Mutating a minibinder against a Patulibacter barstar domain

The target is a barstar (barnase inhibitor) domain-containing protein from Patulibacter.

Target sequence: METLVIDLDGVRDRGALMRAFARDLPAPEYFGANWDALADVLRDLSWRPADGYRIEIRGAGPLTVADPRTWEILREILDEARAFWSAHDVAFDVAIG

Starting binder: GLSRAERLEATKVKFMHKINAVTDEIEAQLGGFHLFDELIAEMRREIEDPALREELIAVAERFSSRTEKRLARQ

A model of the two together, with the target as the first chain:
Amino acid sequence: METLVIDLDGVRDRGALMRAFARDLPAPEYFGANWDALADVLRDLSWRPADGYRIEIRGAGPLTVADPRTWEILREILDEARAFWSAHDVAFDVAIG
Amino acid sequence: GLSRAERLEATKVKFMHKINAVTDEIEAQLGGFHLFDELIAEMRREIEDPALREELIAVAERFSSRTEKRLARQ
């Protein structure tokens, strides 16, 4: 099990959210700050091979208030990633802290 | 001179940047989805390695499909 901690301290919008993911994954050099790039990276964690993944989202409260639409889209992407990994028999757990 | 592996990685980086740029233009309403078609055609012409070529085309197709669905729900 590999734990990936995403620290959303101070994150209040889409741009800051993307920068946090780029920093904390970390994302490959070619990562674009768009939803499709995020979705694709989360289905390709080859630089961190494991038999399961745990994504810990910390400090999301301010984002959920300041930009609930962005938060909703992120949750959809995380659900899609979980479904992808489940189809390959790999655990992908998301914890909101 | 770059090794074969280094040339393939450089090609992947180049085209991933282009895929992201097209996605950004479409999301900003500065370009249309035909830009993905043009980019895929470029990849078919320029990427010699068949495995890398098909990998990147699949990425572009996923980006195009996902972006289209997301914008349609707005």
């Amino acid at each position: 099990m590999e734990t990936l901690v995403i620290d959303l301290d101070g994150v209040r919008d889409r741009g800051a959210l993307m920068r946090a993911f780029a920093r904390d994954l970390p994302a490959p050099e070619y990562f674009g700050a768009n939803w499709d790039a995020l979705a694709d990276v989360l289905r390709d964690l080859s630089w961190r091979p494991a038999d399961g993944y745990r994504i810990e989202i910390r400090g999301a409260g301010p984002l959920t208030v300041a930009d609930p639409r962005t938060w909703e889209i992120l949750r959809e992407i995380l659900d899609e990633a979980r479904a992808f990994w489940s189809a390959h028999d790999v655990a992908f757990d998301v914890a909101i802290g | 001179g770059l090794s074969r592996a280094e040339r393939l990685e450089a090609t992947k980086v180049k085209f991933m940047h282009k895929i992201n740029a097209v996605t950004d233009e479409i999301e900003a309403q500065l370009g249309g989805f035909h830009l993905f078609d043009e980019l895929i055609a470029e990849m078919r012409r320029e990427i010699e390695d068949p495995a890398l070529r098909e990998e990147l085309i699949a990425v572009a197709e996923r980006f195009s499909s996902r972006t289209e669905k997301r914008l349609a729900r707005q």

Every structure and binding outcome here is a computer prediction, and none has been measured.

Step 1. Would you keep the binder variant with V13H and F63Y, or drop it? Prediction: drop it; binding suffers. In the parent, V13 on helix 1 grazes the target's E29 and Y30, while F63 on helix 3 lies against the target's D36, A37 and D40. Both replacements are larger and more polar, which may crowd these sites, but the variant cannot be placed reliably enough to tell.

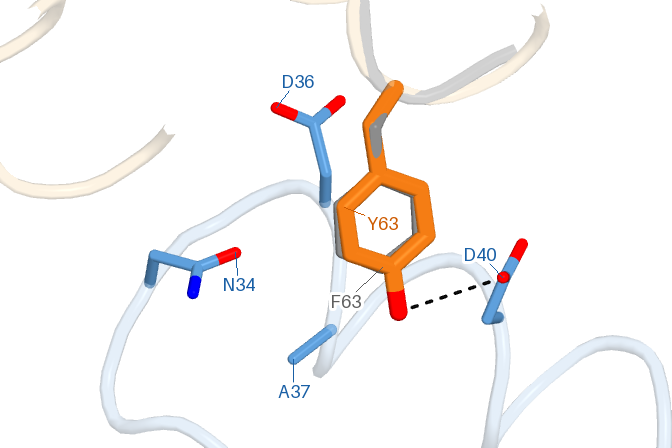
F63Y near the target's N34, D36, A37 and D40, with the old side chain gray, the new one orange and target residues blue. Each close-up shows one of several predicted models, with close polar atoms joined by dashes; only those that persist from model to model count as bonds in the text.

Step 2. Do M16I and R70Y cost us anything in binding? Prediction: yes, a great deal. The parent's M16 rests against the target's Y30, and its R70 lies along the target's W35 while forming a salt bridge with D36. The variant's position is uncertain, but isoleucine has less reach than methionine, and tyrosine has no positive charge to offer D36.

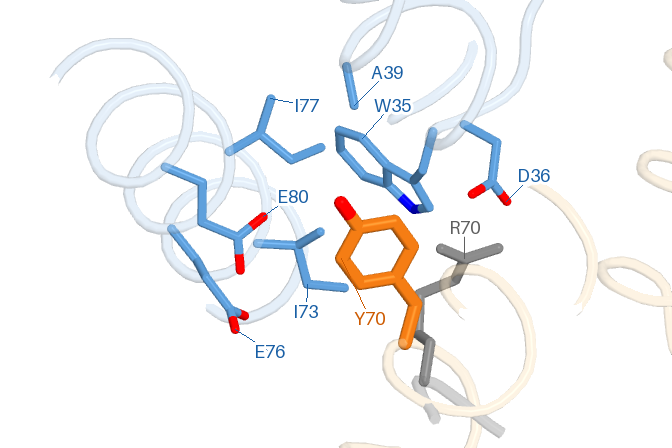
R70Y with the target's W35, D36, E76 and neighboring residues.

Step 3. Do M16P and R62N leave binding intact? Prediction: no, they impair it severely. M16 contacts the target's Y30, and R62 on helix 3 pairs with the target's D40, though close to the like-charged R43. No dependable pose emerges. Proline lacks a backbone NH and probably disrupts helix 1, while asparagine cannot form a salt bridge.

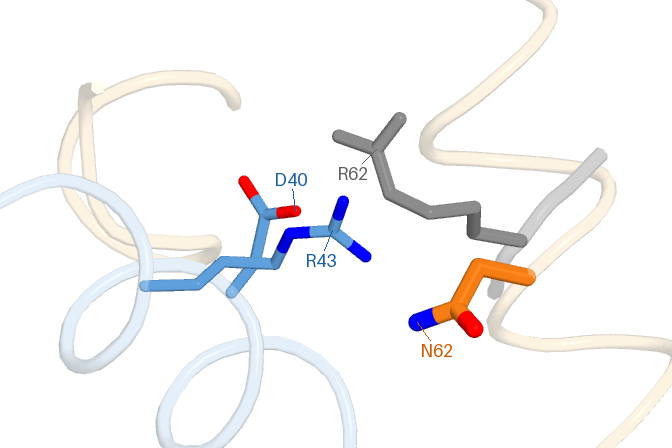
R62N, laid onto the parent's pose, with the target's D40 and R43.

Step 4. Would you keep E27D with R66K? Prediction: drop them; binding weakens. The binder's E27 forms a salt bridge with the target's R14, and its R66 touches the target's A39 and pairs with E80. Both mutations preserve charge but shorten the side chain, so reach may matter, although the model cannot settle where this variant sits.

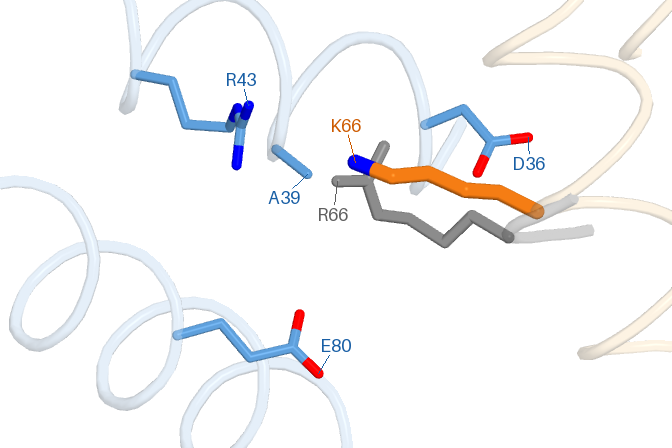
R66K with the target's D36, A39, R43 and E80.

Step 5. Is there a binding cost to M16Y and F63N? Prediction: yes, a large one. The parent sets M16 against the target's Y30 and F63 across its D36, A37 and D40. With no trustworthy pose, we can only infer that a rigid ring fits poorly at 16, or that a small amide covers too little surface at 63.

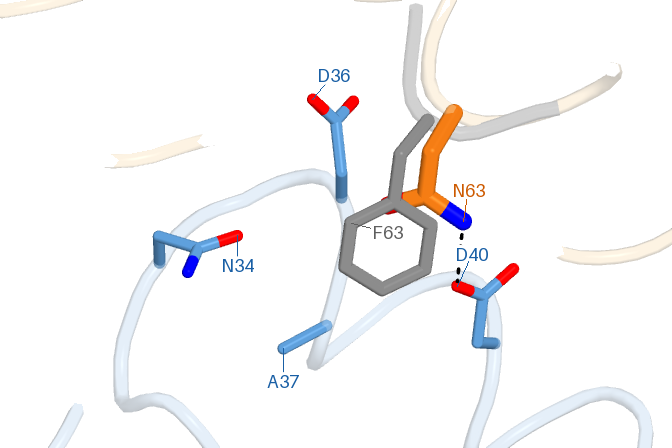
F63N with the target's N34, D36, A37 and D40.

Step 6. Does binding survive H17F and V59A? Prediction: no, it falls sharply. H17 on helix 1 hydrogen-bonds to the target's E29 and leans on Y30, while V59 on helix 3 only brushes the target's D40. The new arrangement is unresolved, but phenylalanine keeps a ring while giving up hydrogen bonding, which plausibly leaves E29 without a partner.

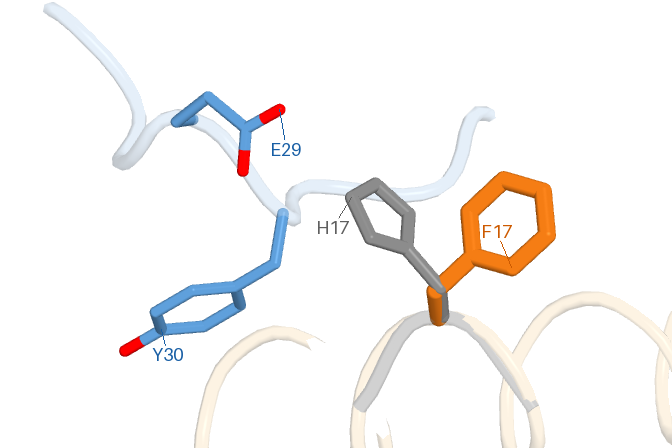
H17F, laid onto the parent's pose, with the target's E29 and Y30.

Step 7. Keep or drop H17R with T67L? Prediction: keep them; binding improves greatly. R17 turns histidine's hydrogen bond with the target's E29 into a salt bridge and still lies against Y30. L67 gives up threonine's hydrogen bond to the target's D36 and hardly meets it. Elsewhere, the binder's V13 settles against Y30, and its E27 is no longer close to the like-charged D36. The salt bridge is an appealing explanation, but the two mutations are not tested apart. This variant becomes the parent.

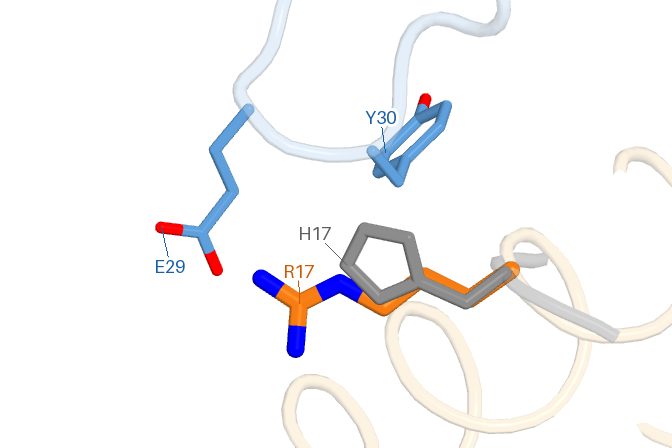
H17R with the target's E29 and Y30.

Step 8. Do we give up any binding with T23E and L67K? Prediction: yes, much of it. The parent's T23 sits against the target's N34 and D36, and its L67 skims D36. The variant has no reliable placement. Glutamate at 23 may repel D36, and any attraction from the new lysine is apparently not enough to rescue the pair.

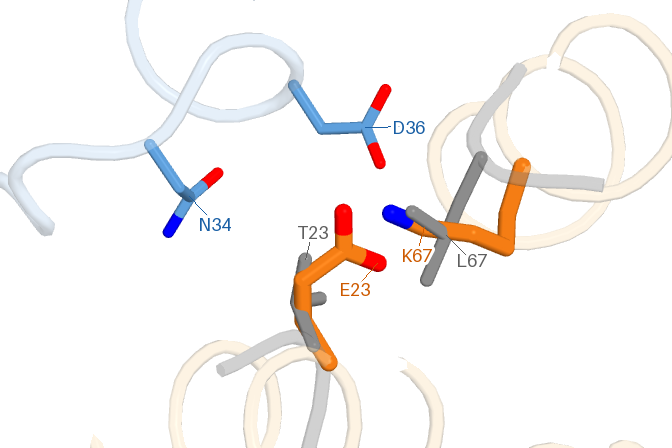
T23E and L67K with the target's N34 and D36.

Step 9. Do K12Y and D24N, both on helix 1, leave binding intact? Prediction: no, they impair it. Y12 contacts the target's Y30, as lysine does. N24 keeps aspartate's hydrogen bond to the target's N34 and adds one to the backbone of G32. These contacts do not explain the loss, though both mutations remove a charge.

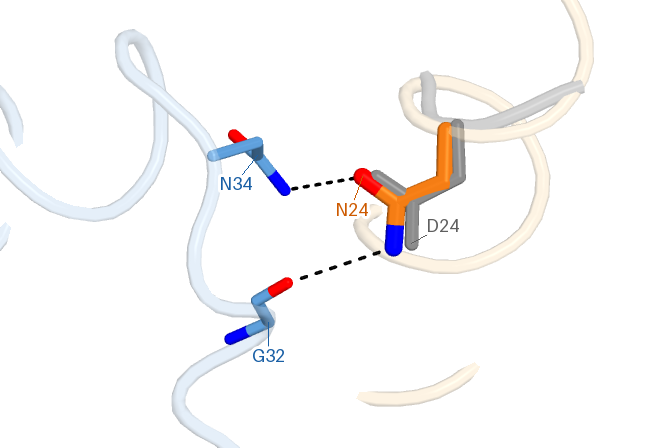
D24N with the target's G32 and N34.

Step 10. Would you keep D24N paired with F63W? Prediction: drop them; binding suffers badly. N24 retains the hydrogen bond to the target's N34. W63 covers the target's D36, A37 and D40 as phenylalanine does, and adds a hydrogen bond to D40. The binder's R66 gains bonds to D40 and the D36 backbone, and approaches the positive R43 as R62 leaves it. Meanwhile, the binder's V13 and R17 both lose contact with the target's Y30. Perhaps the bulkier ring shifts the binder, so that local gains come at a price on helix 1.

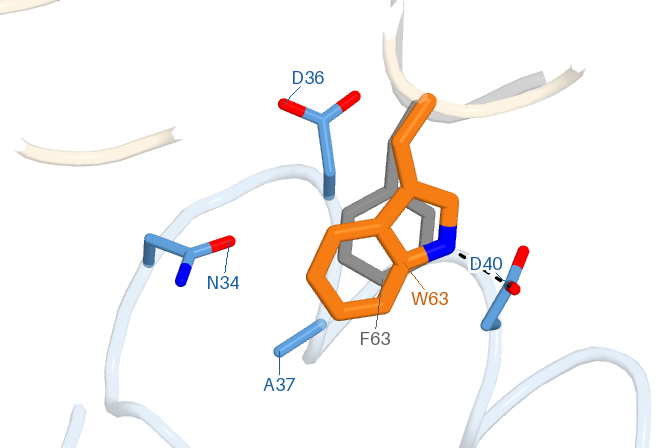
F63W with the target's N34, D36, A37 and D40.

Step 11. Do L67Y and R70W cost us binding? Prediction: yes, heavily. In the parent, L67 has only glancing contact with the target's D36, whereas R70 pairs with it and lies along W35. The model finds no convincing placement for the variant. Two large rings a helical turn apart may crowd the site, and, as in step 2, position 70 loses its charge.

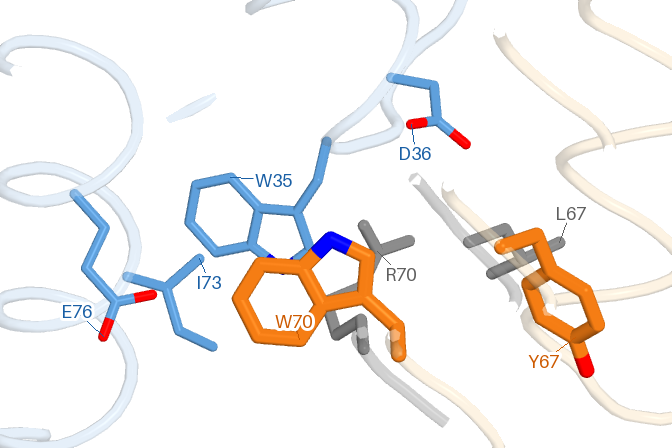
L67Y and R70W with the target's W35, D36, I73 and E76.

Step 12. Is binding preserved with R62N and F63W? Prediction: no, it declines. N62 loses arginine's salt bridge to the target's D40 and only grazes R43. W63 touches the same target residues as F63, and the binder's R66 loses its packing against D36. Removing the like charge near R43 seems insufficient to offset the other changes.

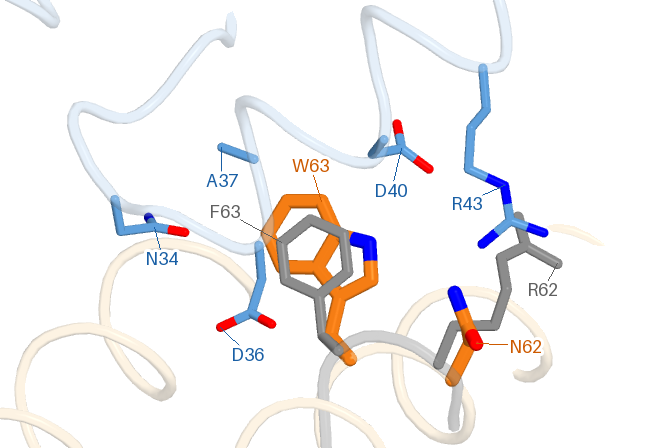
R62N and F63W with the target's N34, D36, A37, D40 and R43.

Step 13. Would you keep or drop Q29R with V59A? Prediction: keep them; binding improves. The binder's loop residue 29 has no consistent target contact as either glutamine or arginine, and A59 gives up valine's light touch on the target's D40. The contacts do not account for the gain, though extra positive charge might suit this acidic surface. V59A also appears in step 6, so its own effect remains unclear. Both mutations pass into the new parent.

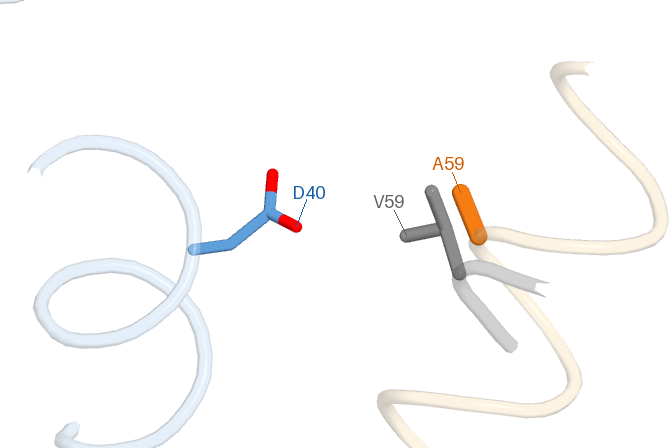
V59A with the target's D40.

Step 14. Do V13M and E27W carry a binding penalty? Prediction: yes, a steep one. The parent's V13 nestles against the target's E29 and Y30, and its E27 pairs with the target's R14. The variant's pose is in doubt, but methionine may be too long for valine's place, and tryptophan cannot keep the salt bridge.

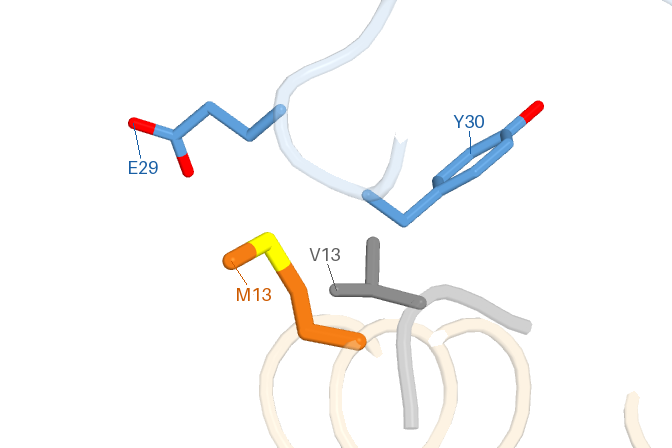
V13M with the target's E29 and Y30.

Step 15. Do M16I and E27H leave binding intact? Prediction: no, they damage it greatly. The binder's M16 contact with the target's Y30 and its E27 salt bridge to R14 are again at stake, and no clear pose results. Branched isoleucine may fit less well than flexible methionine, and histidine offers R14 no negative charge.

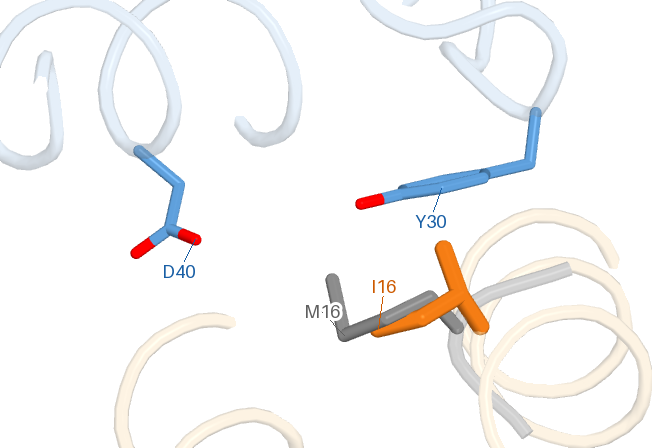
M16I with the target's Y30 and D40.

Step 16. Should we keep V13A with R73K? Prediction: drop them; binding suffers greatly. V13 contacts the target's E29 and Y30, while R73 on helix 3 forms a salt bridge with the target's E76. The variant cannot be positioned with confidence. Alanine may leave a gap, and lysine, though positive, lacks arginine's reach and its broad hydrogen-bonding group.

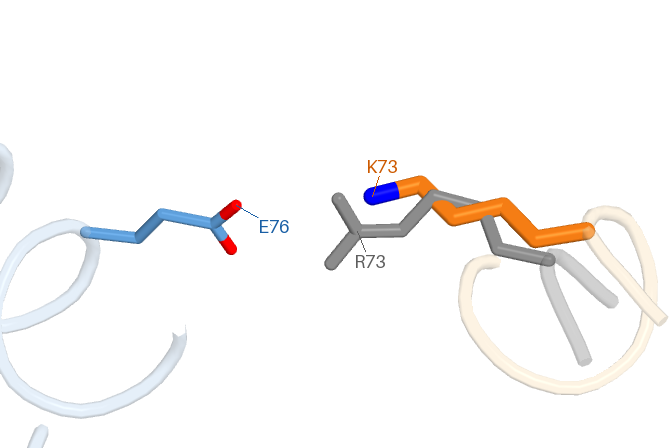
R73K, laid onto the parent's pose, with the target's E76.

The best design is the parent from step 13, carrying H17R, Q29R, V59A and T67L. Its modelled interface is confident, and it is predicted to bind far better than the start.

Final binder: GLSRAERLEATKVKFMRKINAVTDEIEARLGGFHLFDELIAEMRREIEDPALREELIAAAERFSSRLEKRLARQ

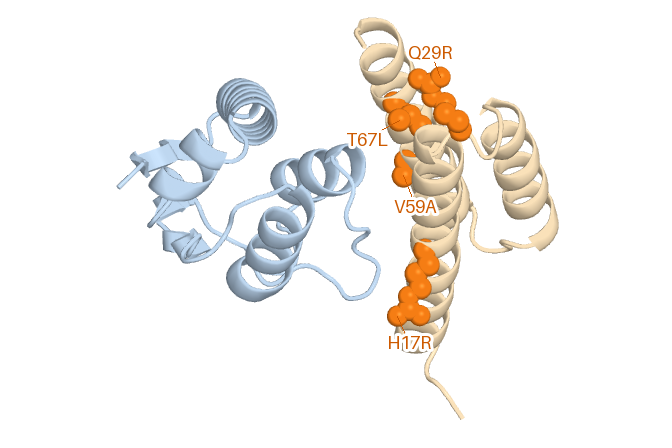
The final complex, with the target pale blue, the binder pale orange and the side chains that differ from the start as orange spheres.

So what does this target want? Because every step changes two residues, preferences at single positions are inferences. On binder helix 1, the predictions favor K12, a compact V13 and a flexible M16 around the target's Y30, with R17 pairing with its E29. The binder's small polar N20, T23 and D24 meet the target's surface around N34, with N20 also hydrogen-bonding to the Y30 backbone, and a full-length glutamate at 27 reaches the target's R14.

On binder helix 3, the predictions favor phenylalanine at 63 over the target's D36, A37 and D40, with arginines for the nearby acids: R62 for D40, R66 for D36 and E80, R70 for D36, and R73 for E76. They argue against proline in helix 1, an acid at 23, rings at 67 and 70, resizing 13 or 63, and removing or shortening the salt-bridging side chains. An extra hydrogen bond is no guarantee of better predicted binding, especially when contact with the target's Y30 is lost.